# A minibinder against an Actinomycetes polyketide cyclase/dehydrase and lipid transport protein

Target: MGKFTVTRNDFQIHINAPVDDVYQMLQRSSSSWPWKSQWHQDLASGERLFMVKGHFLKDNAAAAECEIIHSAEGGAVIQVAGSRGNLMENIGGNVFNVGVARFQKKVMEQLEKSLREM

Starting binder, 91 residues: MSEDEKIKEKIKKAAEKALKNGDPVKVKVNKVEDQDGEVYFLVRLIIPKDPKPPLVLHFGFPVSEVKGDGDIELLIEKIKKSMDKLRKVLR

The two are predicted to dock like this:
Amino acid sequence: MGKFTVTRNDFQIHINAPVDDVYQMLQRSSSSWPWKSQWHQDLASGERLFMVKGHFLKDNAAAAECEIIHSAEGGAVIQVAGSRGNLMENIGGNVFNVGVARFQKKVMEQLEKSLREM
Amino acid sequence: MSEDEKIKEKIKKAAEKALKNGDPVKVKVNKVEDQDGEVYFLVRLIIPKDPKPPLVLHFGFPVSEVKGDGDIELLIEKIKKSMDKLRKVLR
């Protein structure tokens, strides 16, 4: 039996673990991810945010913004949204939508894998 | 209310005003500390794509660089330019 229950939809992952534990574990796991990440804490709410930056060529400079939220039912919810940095300087044409959606799914898969290994 | 909280709210309201005539966008502004201890305002534009996952554009501005209304005007101009470029790419 696994220690935690992990369930997901297209853009949210639910886990019955405290937000701070989830944040720390994912941050430690990120050293093994194929992408760079940046980790933030909201100074007023304590809300945890992180960004995952895709490879310039392989991922078409796509990114993901992730938010770790206290679940009303206890535990944590990780919400993953597609993103881009420096949109004005590096984005050309129709690849933007396809690359961002594909990368968001890749990040969801990596987060789920990391969380199931808790 | 602290001065940074006043600036945070001004940024949010100015961004909402600047973007209200386009597609629906939710604006969130967070005052965040990163892993290196740097503190900045993180401005997040959340574009719903229901039933698909939302798209978020984010902009970070060090709190030391946002001291008054003139600084806020400059950052809003950057945000507007980015959103205008996004609309052209999505069409």

The site lay mainly on the target's strands. The binder's first strand paired with target Q41 and L43, its third with target G82, and its second helix rested near target F96. All structures and binding effects here were computed, and none was measured.

## The paired strands

Assuming the binder acquired Q35N+L57I, the complex was predicted to be about as stable as before. The shorter loop residue N35 traded contacts with target Q38 and W39 for hydrogen bonds to target S37, while I57, like the leucine, only grazed the target. The starting design was kept.

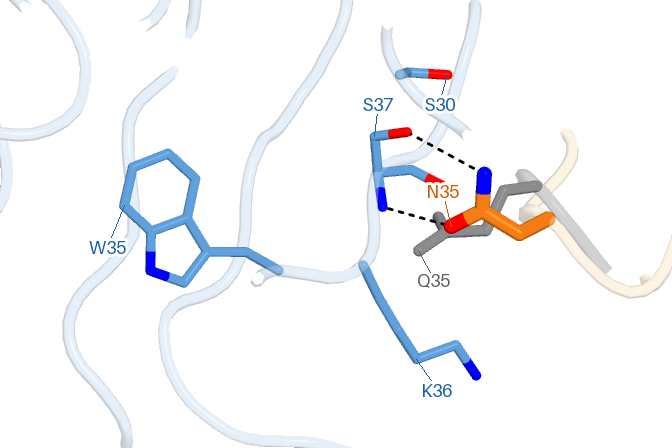
Q35N near target W35, K36 and S37, with the old binder overlaid on the new pose (old side chain gray, new orange, target blue). The close-ups each come from a single predicted structure, whose polar contacts are dashed; the discussion ignores those that don't recur across predictions.

For N30F+V32A, the prediction was much worse binding, with no reliable pose. On the first strand, N30 had hydrogen-bonded to target D42, and V32 had packed against target H40 and Q41. Phenylalanine cannot donate that bond and alanine fills less space, so either could have been responsible.

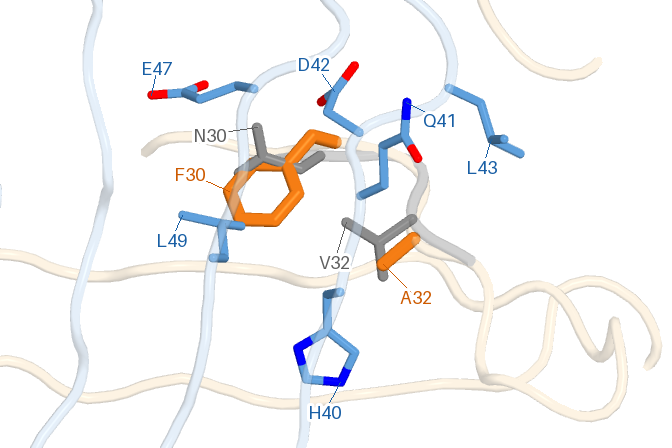
N30F+V32A overlaid on the earlier pose, beside target H40, Q41, D42 and L43.

V56L+K85E made the binder bind worse in the model and left its placement uncertain. V56 had lain against target E65 and A81, and helical K85 against target M88. Leucine may have suited the third strand less well than β-branched valine, but the charge reversal was not tested separately.

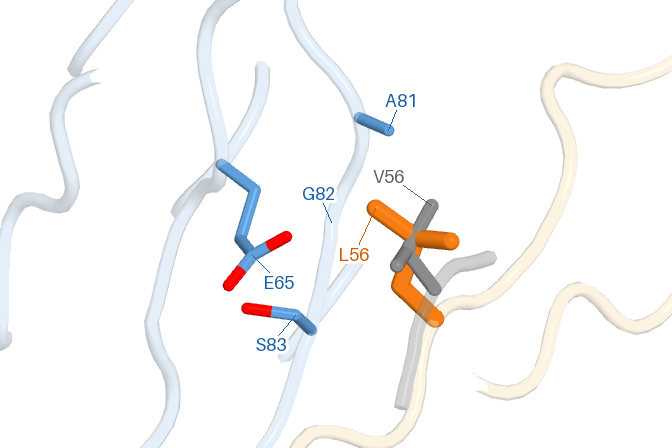
V56L among target E65, A81, G82 and S83.

Once E33S+P54I was in the sequence, predicted affinity was essentially unchanged. S33 retained the backbone bond to target Q41, which needs no particular side chain. In the loop, I54 lost the proline's backbone bond to target G82, at no evident net cost. Neither mutation was retained.

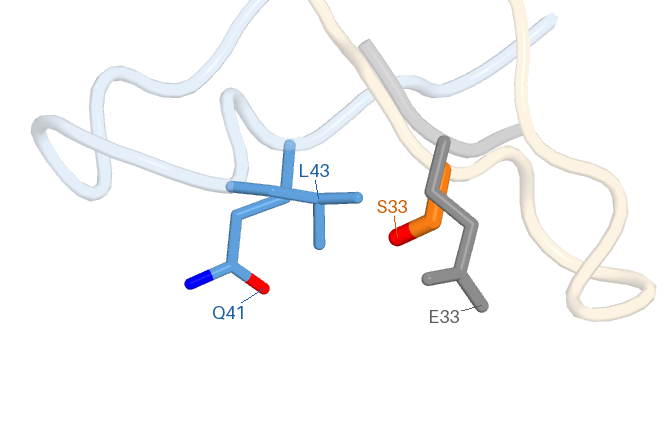
E33S beside target Q41 and L43.

## The acidic patch and the loops

With V39N+R44S, the complex was expected to be far less stable, and no convincing pose emerged. On the second strand, V39 had packed against target L43, while R44 had formed salt bridges to target E65 and E67. The variant gave up both a hydrophobic contact and a complementary charge.

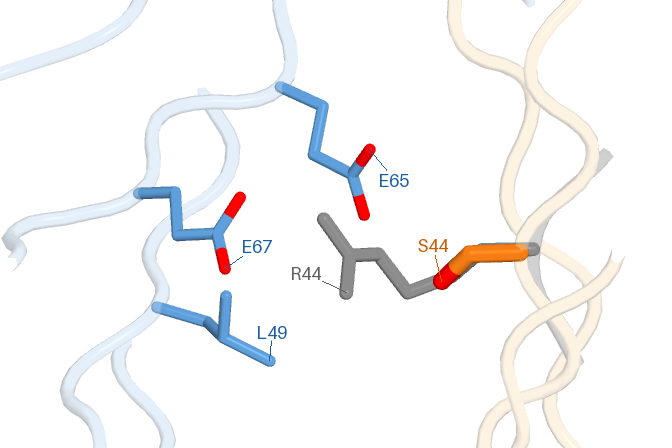
R44S overlaid on the earlier pose, facing target L49, E65 and E67.

D34L+P53Q meant much poorer predicted binding, without a dependable pose. D34 had only brushed the target, whereas P53 had rested on target F11. Replacing the rigid proline may have loosened its loop, although the leucine could also have contributed.

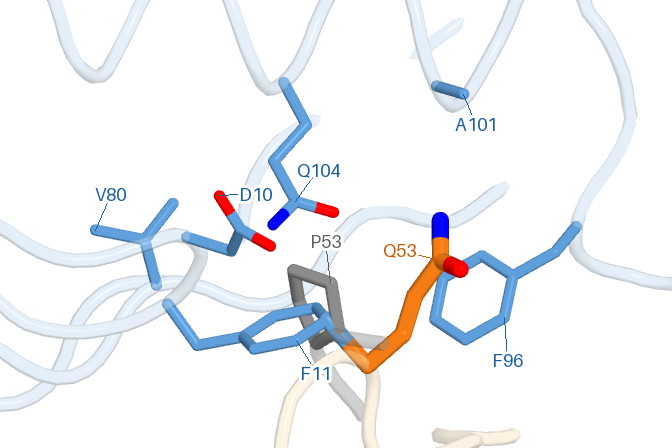
P53Q near target F11, F96 and Q104.

N30D+E33N+Q35M+L57A sharply weakened modelled binding and left the pose unresolved. D30 put an acid where asparagine had bonded to target D42, inviting repulsion, and M35 removed the amide beside target Q38 and W39. With two further mutations present, no single cause could be assigned.

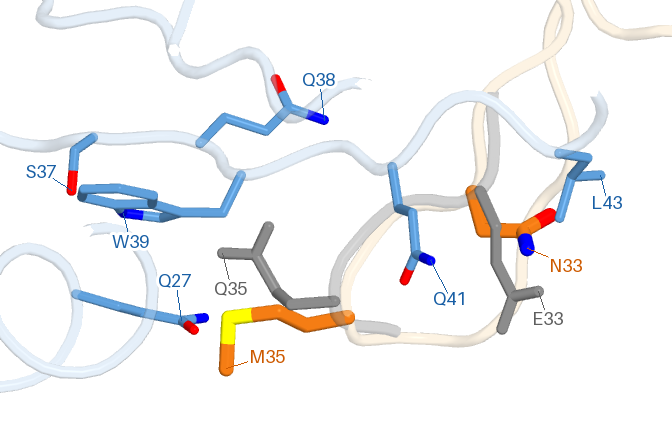
E33N and Q35M overlaid on the earlier pose, along target Q38, W39, Q41 and L43.

## The helices and the periphery

After S82E+K85T, computed affinity was higher, and this became the best design so far. In the second helix, S82 had grazed target L87 and K85 had touched target M88, yet neither replacement held a lasting contact. The contacts did not explain the gain.

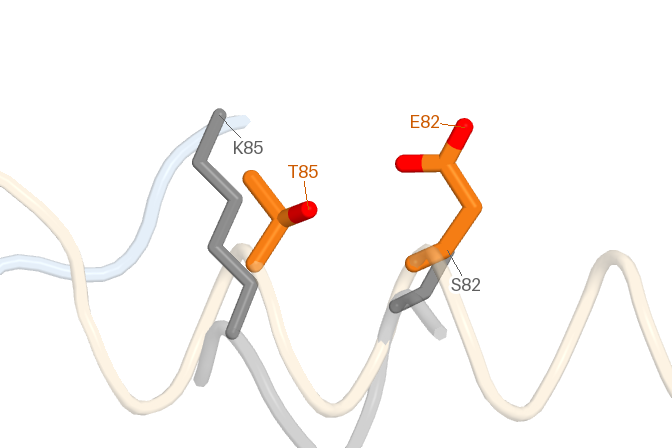
S82E+K85T, with the old binder overlaid on the new pose and no target residue close enough to draw.

Given K8R+D34E+K52H+R87P, the predicted complex was much less stable and its geometry uncertain. None of the original residues had engaged the target firmly. Proline at 87 may have disrupted the second helix, harming the interface indirectly.

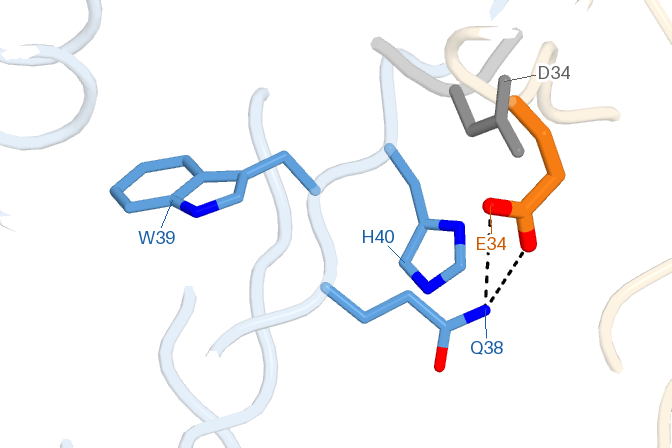
D34E beside target Q38, W39 and H40.

The prediction for K13E+L45A+T85E+K88E was better binding, making it the best design so far. E85 formed a salt bridge with target R84 where threonine had made no stable contact, and the other three mutated residues held none. Charge pairing was a plausible contributor, though its effect was not isolated.

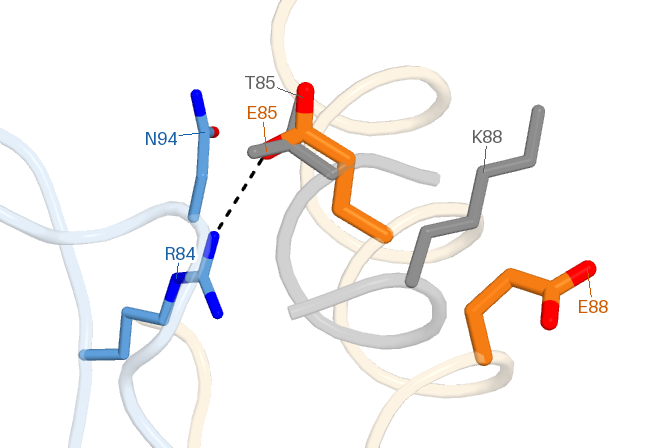
T85E and K88E near target R84 and N94, with the old binder overlaid on the new pose.

## The central sheet and its margins

E33Q+Q35R+R44E+P53Q greatly impaired predicted binding, and no trustworthy pose remained. E44 placed a negative charge where arginine had paired with target E65 and E67, making repulsion likely. The proline that had packed against target F11 and Q104 was also gone.

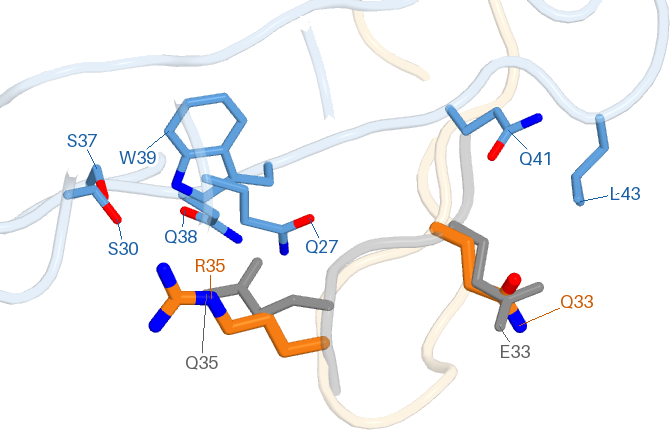
E33Q and Q35R overlaid on the earlier pose, near target Q38, W39, Q41 and L43.

With K31I+F59L in place, expected affinity was lower. I31 kept its backbone bond to target L43 but lost the lysine's packing there. On the third strand, L59 lost the phenylalanine's contact with target N86. Reduced packing at either place may have mattered.

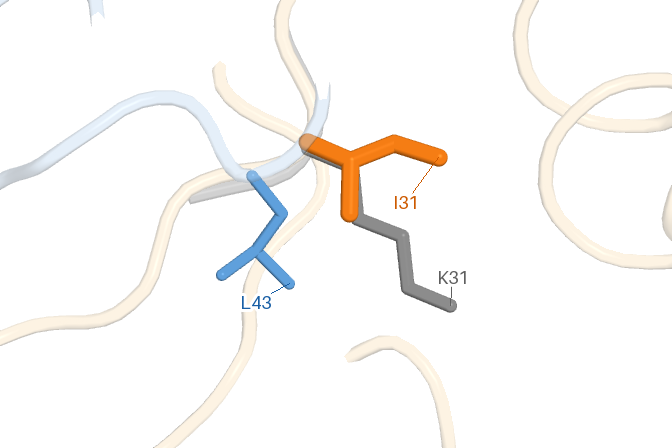
K31I beside target L43.

On acquiring E38D+P48L, the binder formed a complex of about the same computed stability. Neither the second-strand position nor the loop position contacted the target steadily, before or after. The best design so far stood.

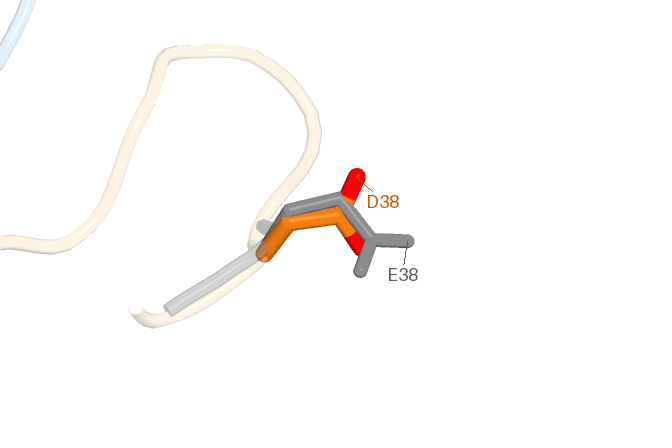
E38D, with no target residue close enough to draw.

## The faces around target R84 and E65

In short, F59L+L86F was predicted to bind better, and it became the best design so far. Helical L86 had scarcely reached target R84, but the larger F86 packed against both S83 and R84 of the target. An aromatic ring can lie favorably along arginine. L59 now touched target G85 and N86, so its effect appeared to depend on the accompanying mutation.

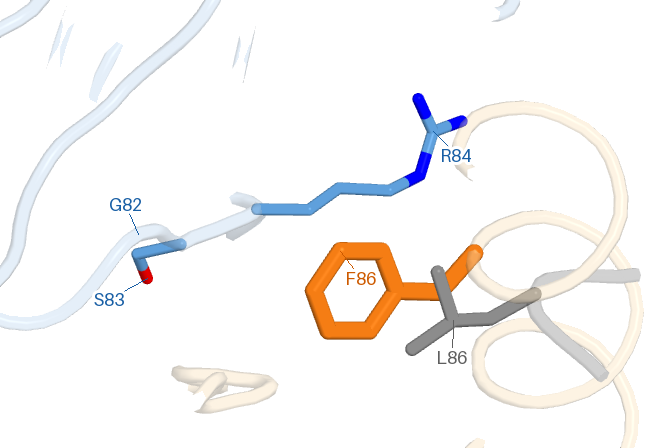
L86F beside target G82, S83 and R84.

K8I+R44H made the modelled binder bind far worse. R44 had formed salt bridges with target E47, E65 and E67, whereas the shorter, largely neutral histidine offered only a hydrogen bond to E65. Since K8 had merely skimmed target A44, the lost charge was the likelier cause.

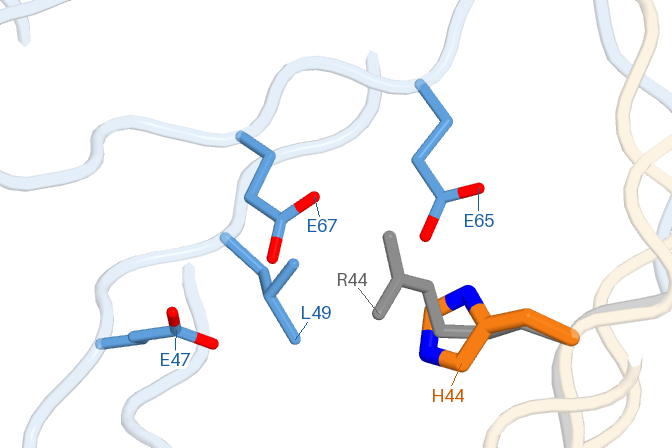
R44H facing target E47, L49, E65 and E67.

Once K31I+K78E was introduced, predicted affinity stayed about level, and neither mutation was kept. I31 lost the backbone bond and packing with target L43, and helical E78 lost the lysine's faint contact with target N86. The contacts did not reveal why these losses were tolerated.

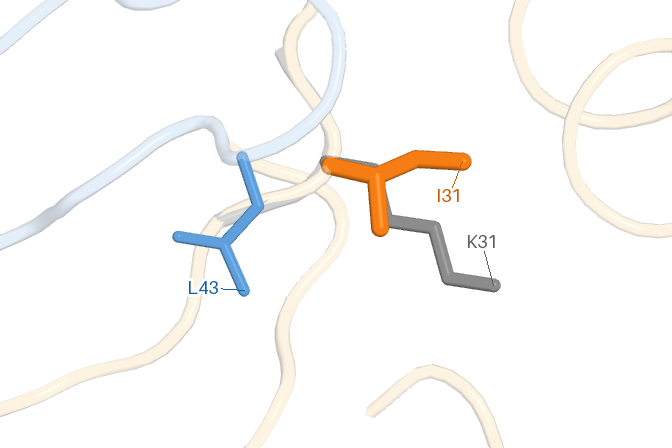
K31I next to target L43.

If the binder took on G60E+F86Q+L90A+R91H, the complex was predicted to be far less stable. Q86 left target S83 and R84 for L87, and A90 lost the leucine's packing on target V100. E60 exchanged a backbone bond to target N86 for a hydrogen bond to target Q38, while H91 made no lasting contact. Lost bulk on the helix plausibly contributed.

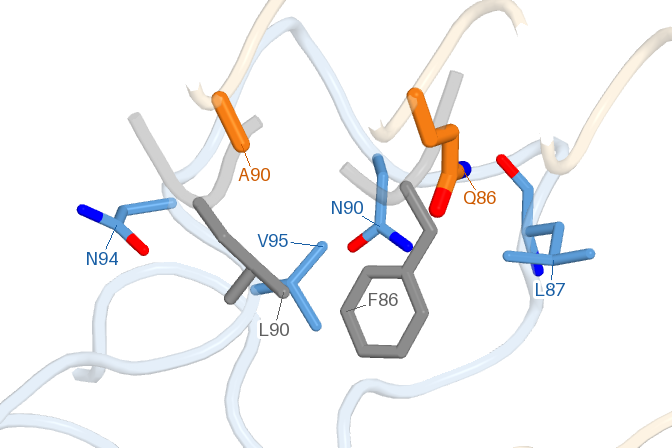
F86Q and L90A near target L87, N94 and V95, with the old binder overlaid on the new pose.

## What the target wants

The best design overall carried K13E+L45A+F59L+S82E+K85E+L86F+K88E. Its predicted binding was far better than that of the start, with a confidently modelled interface.

Final binder: MSEDEKIKEKIKEAAEKALKNGDPVKVKVNKVEDQDGEVYFLVRAIIPKDPKPPLVLHLGFPVSEVKGDGDIELLIEKIKKEMDEFREVLR

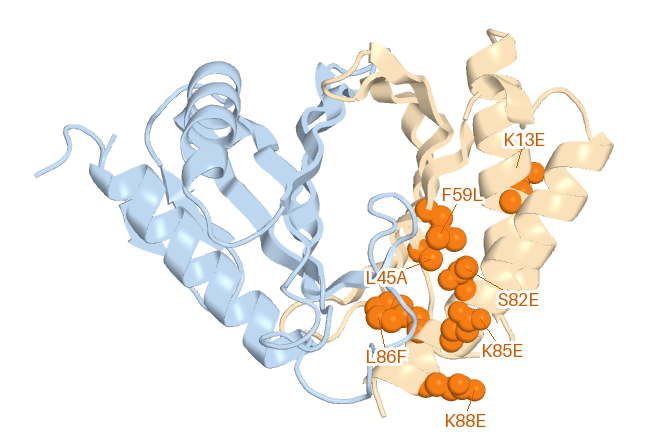
The final complex, with the target pale blue, the binder pale orange and side chains that differ from the start as orange spheres.

The predictions favored two backbone pairings: binder residues 31–35 along target W39–L43, and 54–60 along target G82–N86. The best design supported these with polar N30 beside target D42, compact valines at 32, 39 and 56, and P53 against target F11.

They also favored complementary charges. Binder R44 met target E47, E65 and E67, and every variant replacing it fared far worse, though always alongside other mutations. Target R84 was met by acids at binder 82 and 85 and an aromatic ring at 86, while hydrophobic V89 and L90 covered target V95 and V100.

The models argued against removing the positive charge at 44, placing an acid or aromatic at 30, replacing P53 with glutamine, putting proline in the second helix, or trimming its hydrophobic side chains. Because mutations always came in groups, each of these preferences remained an inference.